# Side-chain edits to a minibinder against a bacterial TUDOR domain protein

The target is a hypervirulence associated protein TUDOR domain-containing protein from Actinomycetota, possibly just one domain of it. The site is a patch of strands and neighbouring loops, with a little helix.

Target sequence: MSGPFRQGDEVAWNHAQGESTGRVKQIHKERIEFEGQAFNGSEDDPVYIVESDDTGARAAHKQGALRRVGD

Starting binder, a 93-residue helical design: DNRYRRDPDYRRLRRMIERLERRIRRRPRDYRRIRRMFARIRRRLERVLRRRGLERYMPQLQRLFRGLRRGFSLEQAAENLENFVERVFRENQ

Predicted starting complex, target first:
């Protein structure tokens, strides 16, 4: 398990067109809605808002969907 | 109450999602196949929602696939899809 992450950490993930890297911008340890979809964050499994280095787009990802860069 | 777990549409969608998750774990760079698997699930879900008069769920389904097009995580997208299916069938059994 690659987390927990902190604001500013560089992370990576696989997506339908390849691999992206980005930065953690927000950390939510509670239920949030992001772009009309609910994510249930908690102390042990936060929801991270990350920003893609490739596109600038923001996405909500749970801890298990992200890797620390260099892992 | 888990009666929905015996629903033939639910079972078919679960099998498709399990195959998708397995492919992502074993071959995460097999992009064309993974995209096709997502697309097949989307099409079946859309048909199921329309047949059952559950079009109110269509916006959430569209947002899920918009994220996939924007380069969001394959693992997270598959998990979101699994949770979407669970919600739809549990709430409408």
């Amino acid at each position: 398990m690659s987390g927990p992450f902190r604001q500013g950490d560089e992370v990576a993930w696989n997506h339908a067109q390849g691999e992206s890297t980005g930065r953690v911008k927000q950390i939510h340890k509670e239920r949030i809605e992001f772009e009309g979809q609910a994510f249930n964050g908690s102390e042990d499994d936060p929801v991270y808002i990350v920003e893609s280095d490739d596109t600038g787009a923001r996405a909500a990802h749970k801890q298990g969907a992200l890797r620390r860069v260099g892992d | 109450d888990n009666r929905y777990r015996r629903d033939p549409d639910y079972r078919r969608l679960r099998r498709m999602i399990e195959r998708l998750e397995r492919r992502i774990r074993r071959r995460p760079r097999d992009y064309r196949r993974i995209r096709r698997m997502f697309a097949r699930i989307r099409r079946r879900l859309e048909r199921v929602l329309r047949r059952r008069g559950l079009e109110r769920y269509m916006p959430q389904l569209q947002r899920l696939f918009r994220g996939l097009r924007r380069g969001f995580s394959l693992e997270q997208a598959a998990e979101n899809l699994e949770n979407f299916v669970e919600r739809v069938f549990r709430e409408n059994q």

On the target, the site includes the stretch from Trp13 to Glu19, a second from Phe34 to Phe39, and a third from Arg58 to Ala65. All structures and outcomes here are computed predictions, untested by experiment. Every edit is in the binder, and each step is made on and compared with the parent sequence, meaning the best design so far.

1. The first step is L64I/F72W. Leu64, in binder helix 3, grazes target Gln37, while Phe72, in the following loop, rests on target Arg58 and Ala59. The variant's engagement with the target likely intensifies, and it becomes the parent sequence. Ile64 still only grazes Gln37, but Trp72 lies against target Phe34, Phe39 and Ala59. The larger ring plausibly suits this aromatic patch, though neither edit is tested alone.

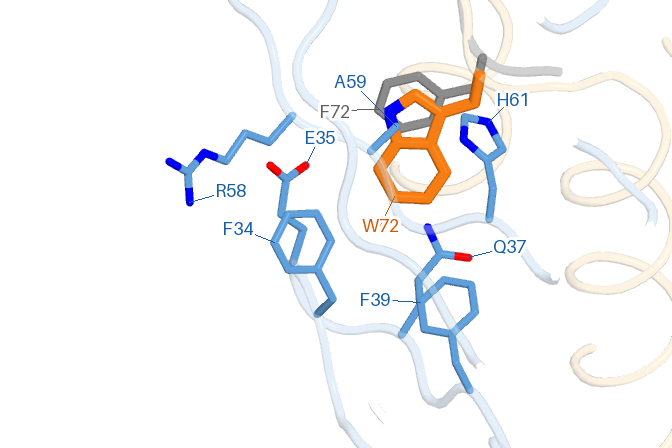
F72W, with the old side chain gray, the new one orange, and target residues including Phe34, Phe39 and Ala59 blue. These views use one predicted model apiece and draw its polar contacts as dashes; the text follows the consensus of the predictions, so the two can differ.

2. L74F/N80M edits helix 4. Leu74 makes a backbone-to-backbone hydrogen bond with target Asn14 and lies along Asn14, His15 and Ala16, while Asn80 touches target Phe39. It seems from the prediction that this variant binds far less strongly than the parent sequence. It has no reliable placement on the target, so contacts cannot say which edit is responsible.

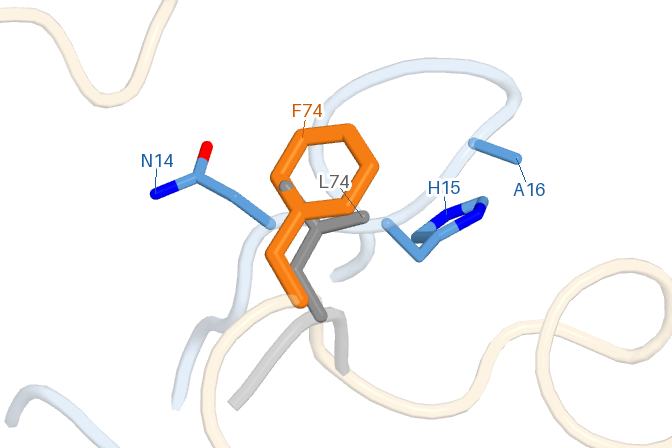
L74F beside target Asn14, His15 and Ala16.

3. R70Y/S73A/L74G spans the loop between helices 3 and 4. Arg70 brushes target Glu35 and Ala57, Ser73 sits on target Trp13 with a backbone hydrogen bond to His61, and Leu74 covers target Asn14 to Ala16. As a result of these edits, much predicted affinity is lost. No dependable bound structure emerges. Glycine removes a packing side chain and tends to loosen helices, which may contribute.

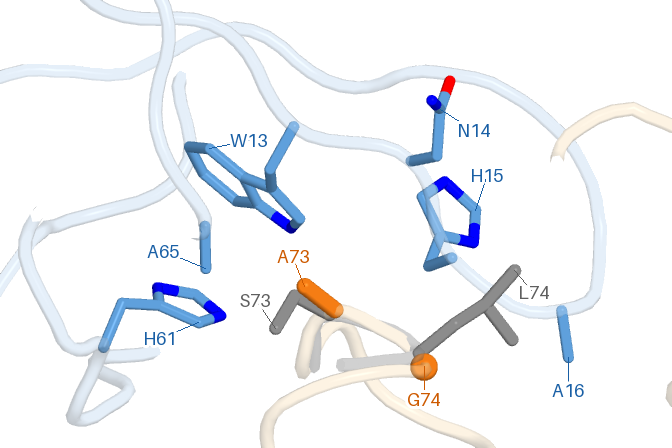
S73A and L74G laid onto the parent's pose, near target Trp13, Asn14, Ala16 and His61.

4. Next is P28A/R69L/L74E. Loop residue Pro28 lightly touches target Asn14, Arg69 in helix 3 skims target Gln17, and Leu74 lies over target Asn14 to Ala16. Flag on this trio: possible large loss of predicted affinity. The binding geometry is uncertain. One suspect is the cost of partly burying a charged glutamate where leucine sits.

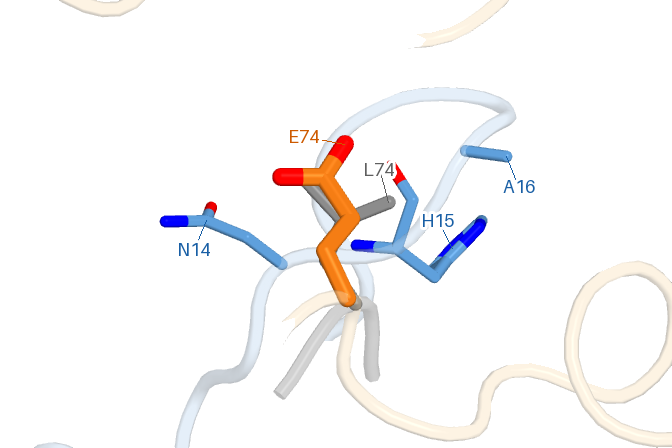
L74E with target Asn14, His15 and Ala16.

5. P28H/I64L/R70Q/L74V changes Leu74 along with three residues that only skim the target: Pro28 at Asn14, Ile64 at Gln37, and Arg70 at Glu35 and Ala57. This variant's engagement likely fades sharply, and it finds no convincing pose. Short, branched valine may cover target Asn14 to Ala16 poorly, but four simultaneous edits leave the cause open.

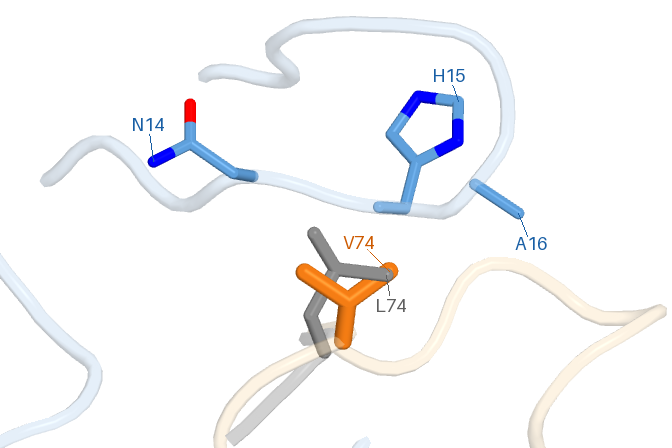
L74V next to target Asn14, His15 and Ala16.

6. E75V/Q76M replaces two polar residues in helix 4. Glu75 leans on target Ala65, and Gln76 contacts target Phe39 and His61 while hydrogen bonding to the Lys62 backbone. The modelled variant seems to bind about as strongly as the parent sequence, which stays. Val75 keeps the Ala65 contact, Met76 lies against Phe39, His61 and Lys62, and binder Tyr31 gains a hydrogen bond to target Asn14. These contacts may offset the lost bond to Lys62.

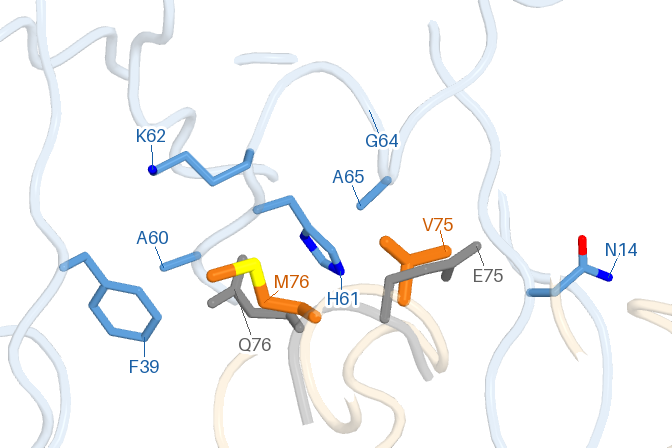
Q76M and E75V among target Phe39, His61, Lys62 and Ala65.

7. In P28A/L68K/W72Y/E79D, Pro28 and Glu79 have only glancing contacts, with target Asn14 and Lys62 respectively. Leu68 in helix 3 covers target Ala16, and Trp72 meets target Phe34, Phe39 and Ala59. As a result of these edits, computed affinity drops steeply. With no trustworthy pose to inspect, a charge beside Ala16 and a smaller ring on the aromatic patch are both plausible causes.

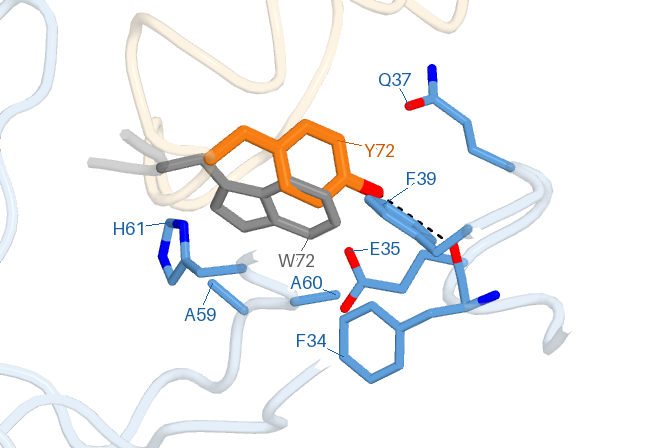
W72Y with target Phe34, Phe39 and Ala59.

8. P28A/R29E/L74M/E75Y pairs two loop edits with two in helix 4. Pro28 grazes target Asn14, Arg29 has no steady partner, Leu74 covers target Asn14 to Ala16, and Glu75 touches target Ala65. Flag on this set: possible severe loss of modelled affinity. The complex is too uncertain for contacts to explain why.

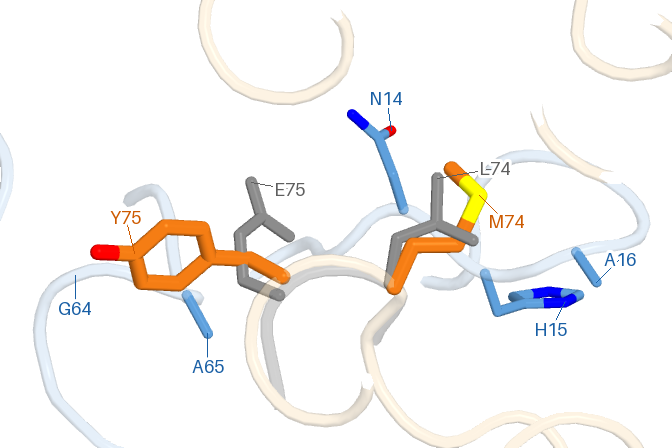
L74M and E75Y near target Asn14, His15, Ala16 and Ala65.

9. G71S/S73T enlarges two loop residues. The Gly71 backbone hydrogen bonds to target Trp13, and Ser73 rests on that same tryptophan while its backbone bonds to target His61. The variant's engagement likely fades a great deal, with no settled binding mode. The loop may need glycine's backbone freedom, or it may lack room for a branched side chain at position 73.

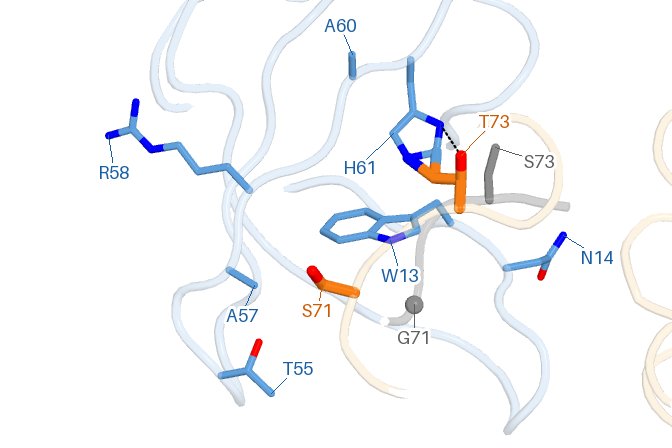
S73T and G71S around target Trp13, Arg58 and His61.

10. R69K/L74F alters Arg69, which skims target Gln17, and Leu74, which lies along target Asn14 to Ala16. In the prediction, this variant seems to bind less strongly than the parent sequence. Its placement is unreliable, though the setback is milder than in step 2. Both variants carry Phe74, but neither separates it from its companion edit.

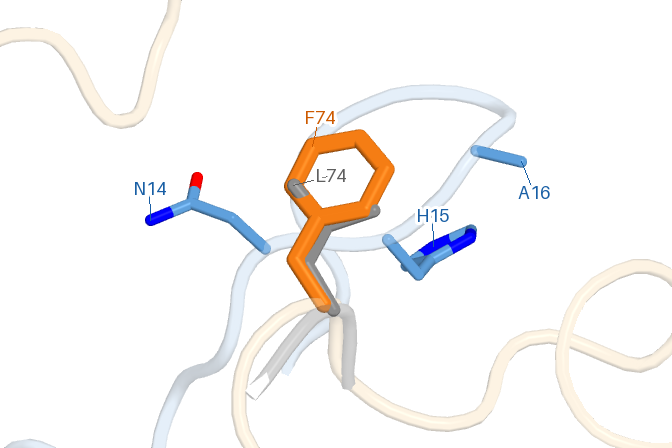
L74F alongside target Asn14, His15 and Ala16.

11. S73A alone removes the hydroxyl from the serine that sits on target Trp13 and bonds through its backbone to His61. As a result of S73A, predicted affinity is gained, and the edit joins the parent sequence. Ala73 keeps the backbone bond and nestles against both Trp13 and His61. A plain methyl probably suits these rings better than a hydroxyl that must shed water. This also points suspicion in step 3 toward the other edits.

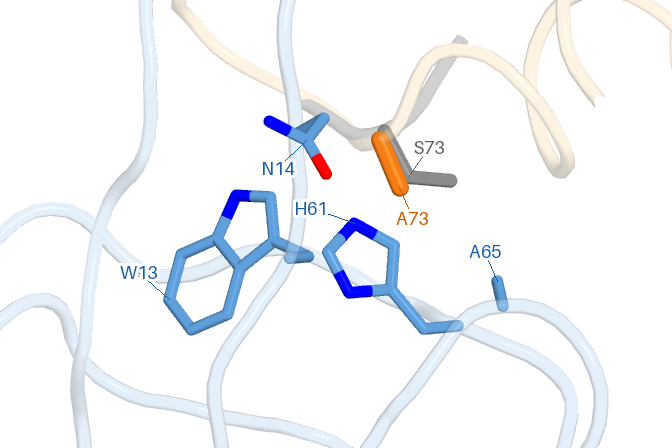
S73A with target Trp13, Asn14, His61 and Ala65.

12. A73E/L74M/Q76N changes Ala73 at target Trp13 and His61, Leu74 at target Asn14 to Ala16, and Gln76 at target Phe39, His61 and Lys62. Flag on these edits: possible major loss of computed affinity. No credible pose remains. Glutamate may be too large and charged for alanine's place, although the other two edits could also matter.

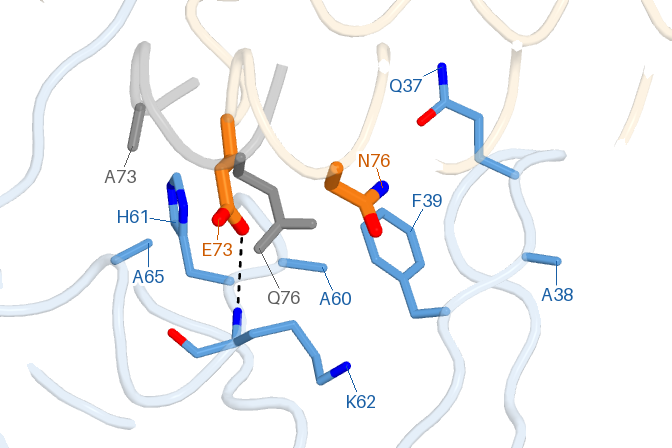
A73E and Q76N near target Phe39, His61 and Lys62.

13. A73H puts a ring in place of the methyl that touches target Trp13 and His61. The A73H variant's engagement likely fades drastically, and the binder cannot be placed with confidence. As a single edit, this is the clearest suggestion that space at position 73 is tight, consistent with the threonine and glutamate variants.

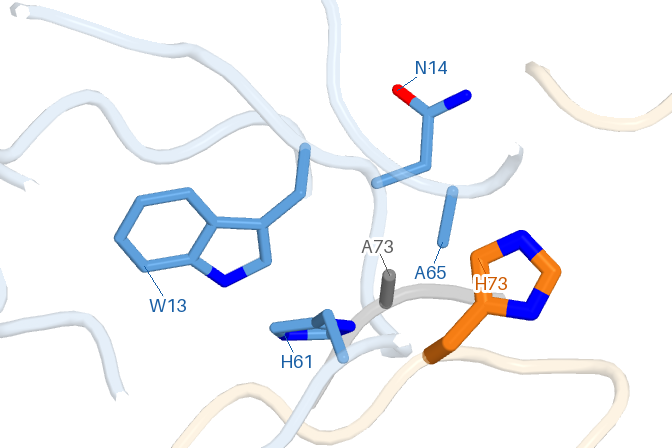
A73H beside target Trp13 and His61.

14. I64V trims one carbon from a helix 3 residue that just reaches target Gln37. It seems that the modelled variant binds about as strongly as the parent sequence, so Ile64 stays. Val64 makes the same faint contact, suggesting that this side chain contributes little to the interface.

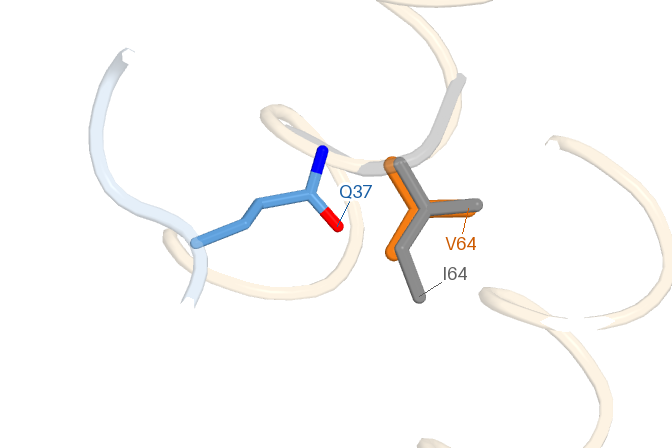
I64V next to target Gln37.

15. L68F/L74F/E79Q changes two leucines that share target Ala16, with Leu74 also covering Asn14 and His15, plus Glu79, which brushes target Lys62. As a result of these edits, affinity is expected to rise, and all three are carried forward. Both phenylalanines keep the leucines' contacts, Gln79 has no steady partner, and the binder's Arg69 backbone gains a hydrogen bond to target Gln17. Given steps 2 and 10, Phe74 seems to depend on context, perhaps fitting best alongside Phe68.

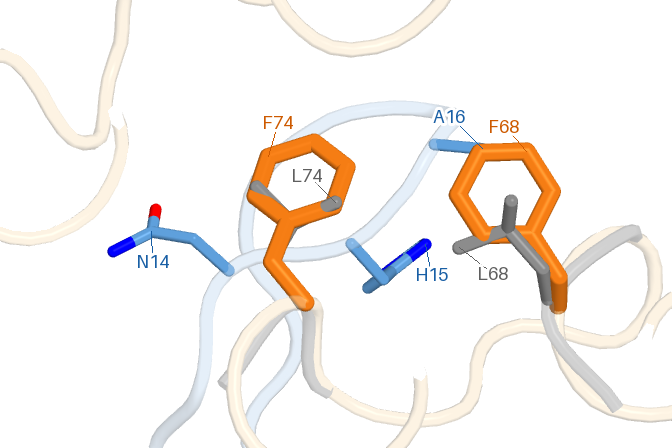
L74F and L68F with target Asn14, His15 and Ala16.

16. F68L/R69A/Q79E acts on Phe68, which covers target Ala16, on Arg69, whose backbone bonds to target Gln17, and on the unpartnered Gln79. Flag on this combination: possible loss of predicted affinity. Leu68 and Ala69 preserve those contacts, Glu79 forms a salt bridge with target Lys62, and binder Gln76 also touches that lysine. Elsewhere, a salt bridge between binder Arg29 and target Glu19 disappears. The result fits a pairing of Phe68 with Phe74 without proving it.

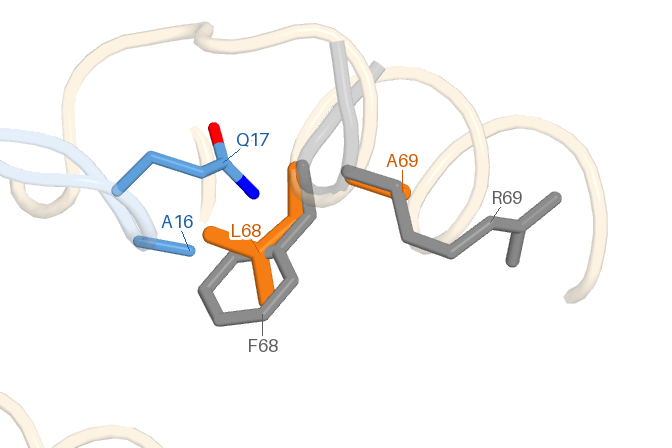
F68L and R69A beside target Ala16 and Gln17.

17. W72F/A73S/F74L restores three starting residues. Trp72 currently contacts target Phe34, Glu35, Phe39 and Ala59, Ala73 meets target Trp13 and His61, and Phe74 covers target Asn14 to Ala16. The variant's engagement likely fades steeply, leaving no well-defined complex. A smaller ring at 72 and a hydroxyl at 73 plausibly undo earlier gains, though the blame cannot be divided among the edits.

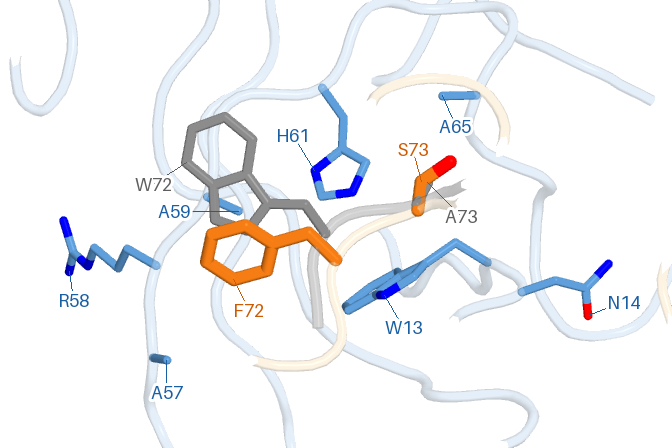
W72F and A73S near target Trp13, Arg58, Ala59 and His61.

18. Q76S shortens the glutamine that lies on target Phe39 and His61 and bonds to the Lys62 backbone. It seems from the prediction that this variant binds less strongly than the parent sequence. Ser76 hydrogen bonds to His61 but gives up Phe39 and Lys62. Binder Arg63 also loses its hold on target Gly36, while binder Trp72 picks up target Gln37. Since methionine is tolerated in step 6 without the Lys62 bond, lost packing is the likelier cost.

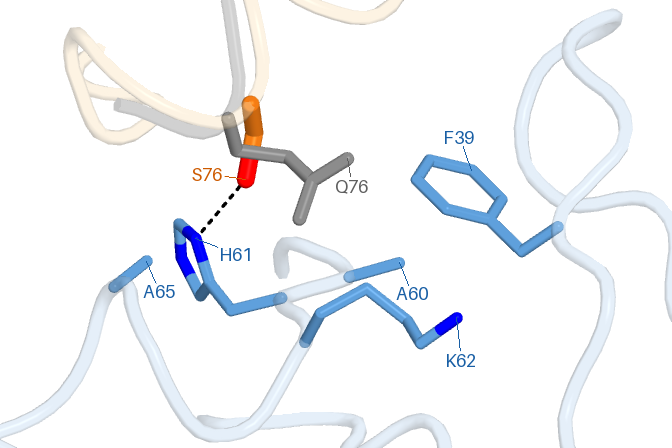
Q76S with target Phe39, His61 and Lys62.

19. In G67A/Q76T/Q79E/N80Q, neither Gly67 in helix 3 nor Gln79 has a steady partner. Gln76 contacts target Phe39, His61 and Lys62, and Asn80 skims target Gln37 and Phe39. As a result of these edits, computed affinity is gained, and all four are kept. Thr76 bonds to His61, as serine does, yet stays against Phe39. Gln80 also lies on Phe39 and hydrogen bonds to target Gln37 and the Ala38 backbone. Ala67 and Glu79 graze target Gln37 and Lys62 respectively. Binder Trp72 adds target Ala60, while binder Ala73 loses its backbone bond to His61. Threonine's methyl and glutamine's longer reach may both help, though neither is isolated.

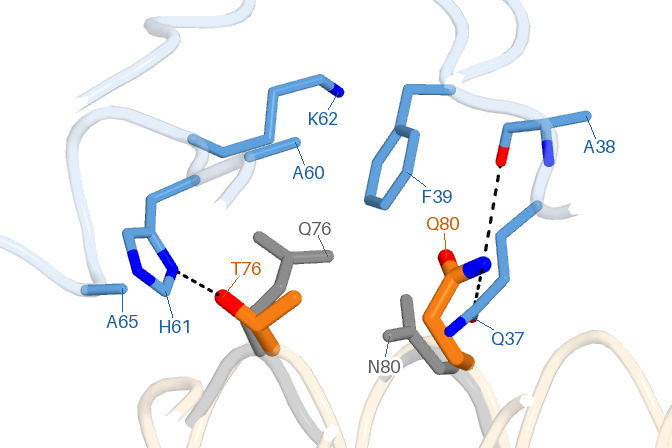
Q76T and N80Q among target Gln37, Ala38, Phe39 and His61.

The best design overall comes from step 19 and is predicted to bind far better than the start. Its net edits are L64I/G67A/L68F/F72W/S73A/L74F/Q76T/N80Q.

Final sequence: DNRYRRDPDYRRLRRMIERLERRIRRRPRDYRRIRRMFARIRRRLERVLRRRGLERYMPQLQRIFRAFRRGWAFETAAEQLENFVERVFRENQ

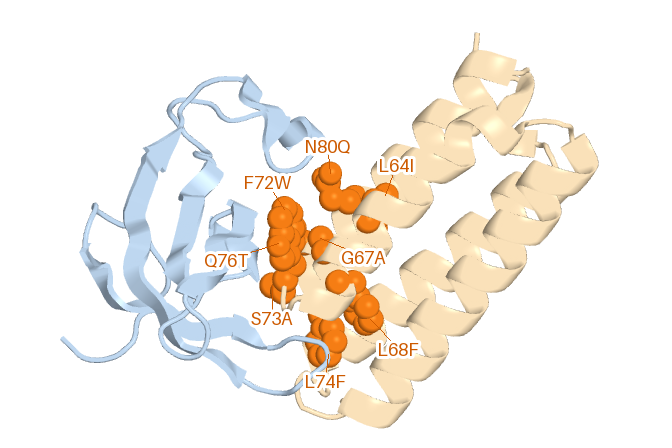
The final complex, with the target pale blue, the binder pale orange, and side chains that differ from the start as orange spheres.

The predictions favor an interface centred on binder positions 71 to 76. Glycine at 71 offers its backbone to target Trp13, and tryptophan at 72 spreads over the patch around target Phe34 and Phe39. Position 73 does best with a small nonpolar side chain against Trp13, and alanine there is the only gain traced to a single edit. Position 74 pairs its backbone with target Asn14 and favors a bulky hydrophobic group, either leucine or, with Phe68 also covering target Ala16, phenylalanine.

Along helix 4, the predictions favor side chains that touch target Phe39 while making hydrogen bonds nearby, as Thr76 and Gln80 do. The unedited binder residues Tyr31, Arg35 and Arg63 add hydrogen bonds to target Asn14, Ala16 and Gly36 respectively, while position 64 accepts valine or isoleucine about equally.

The clearest things to avoid are bulk at 73 and a side chain too small to pack at 76. With less certainty, because the edits come in groups, the predictions also disfavor replacing Gly71, shrinking Trp72, putting lysine at 68, or using glycine, valine, methionine or glutamate at 74.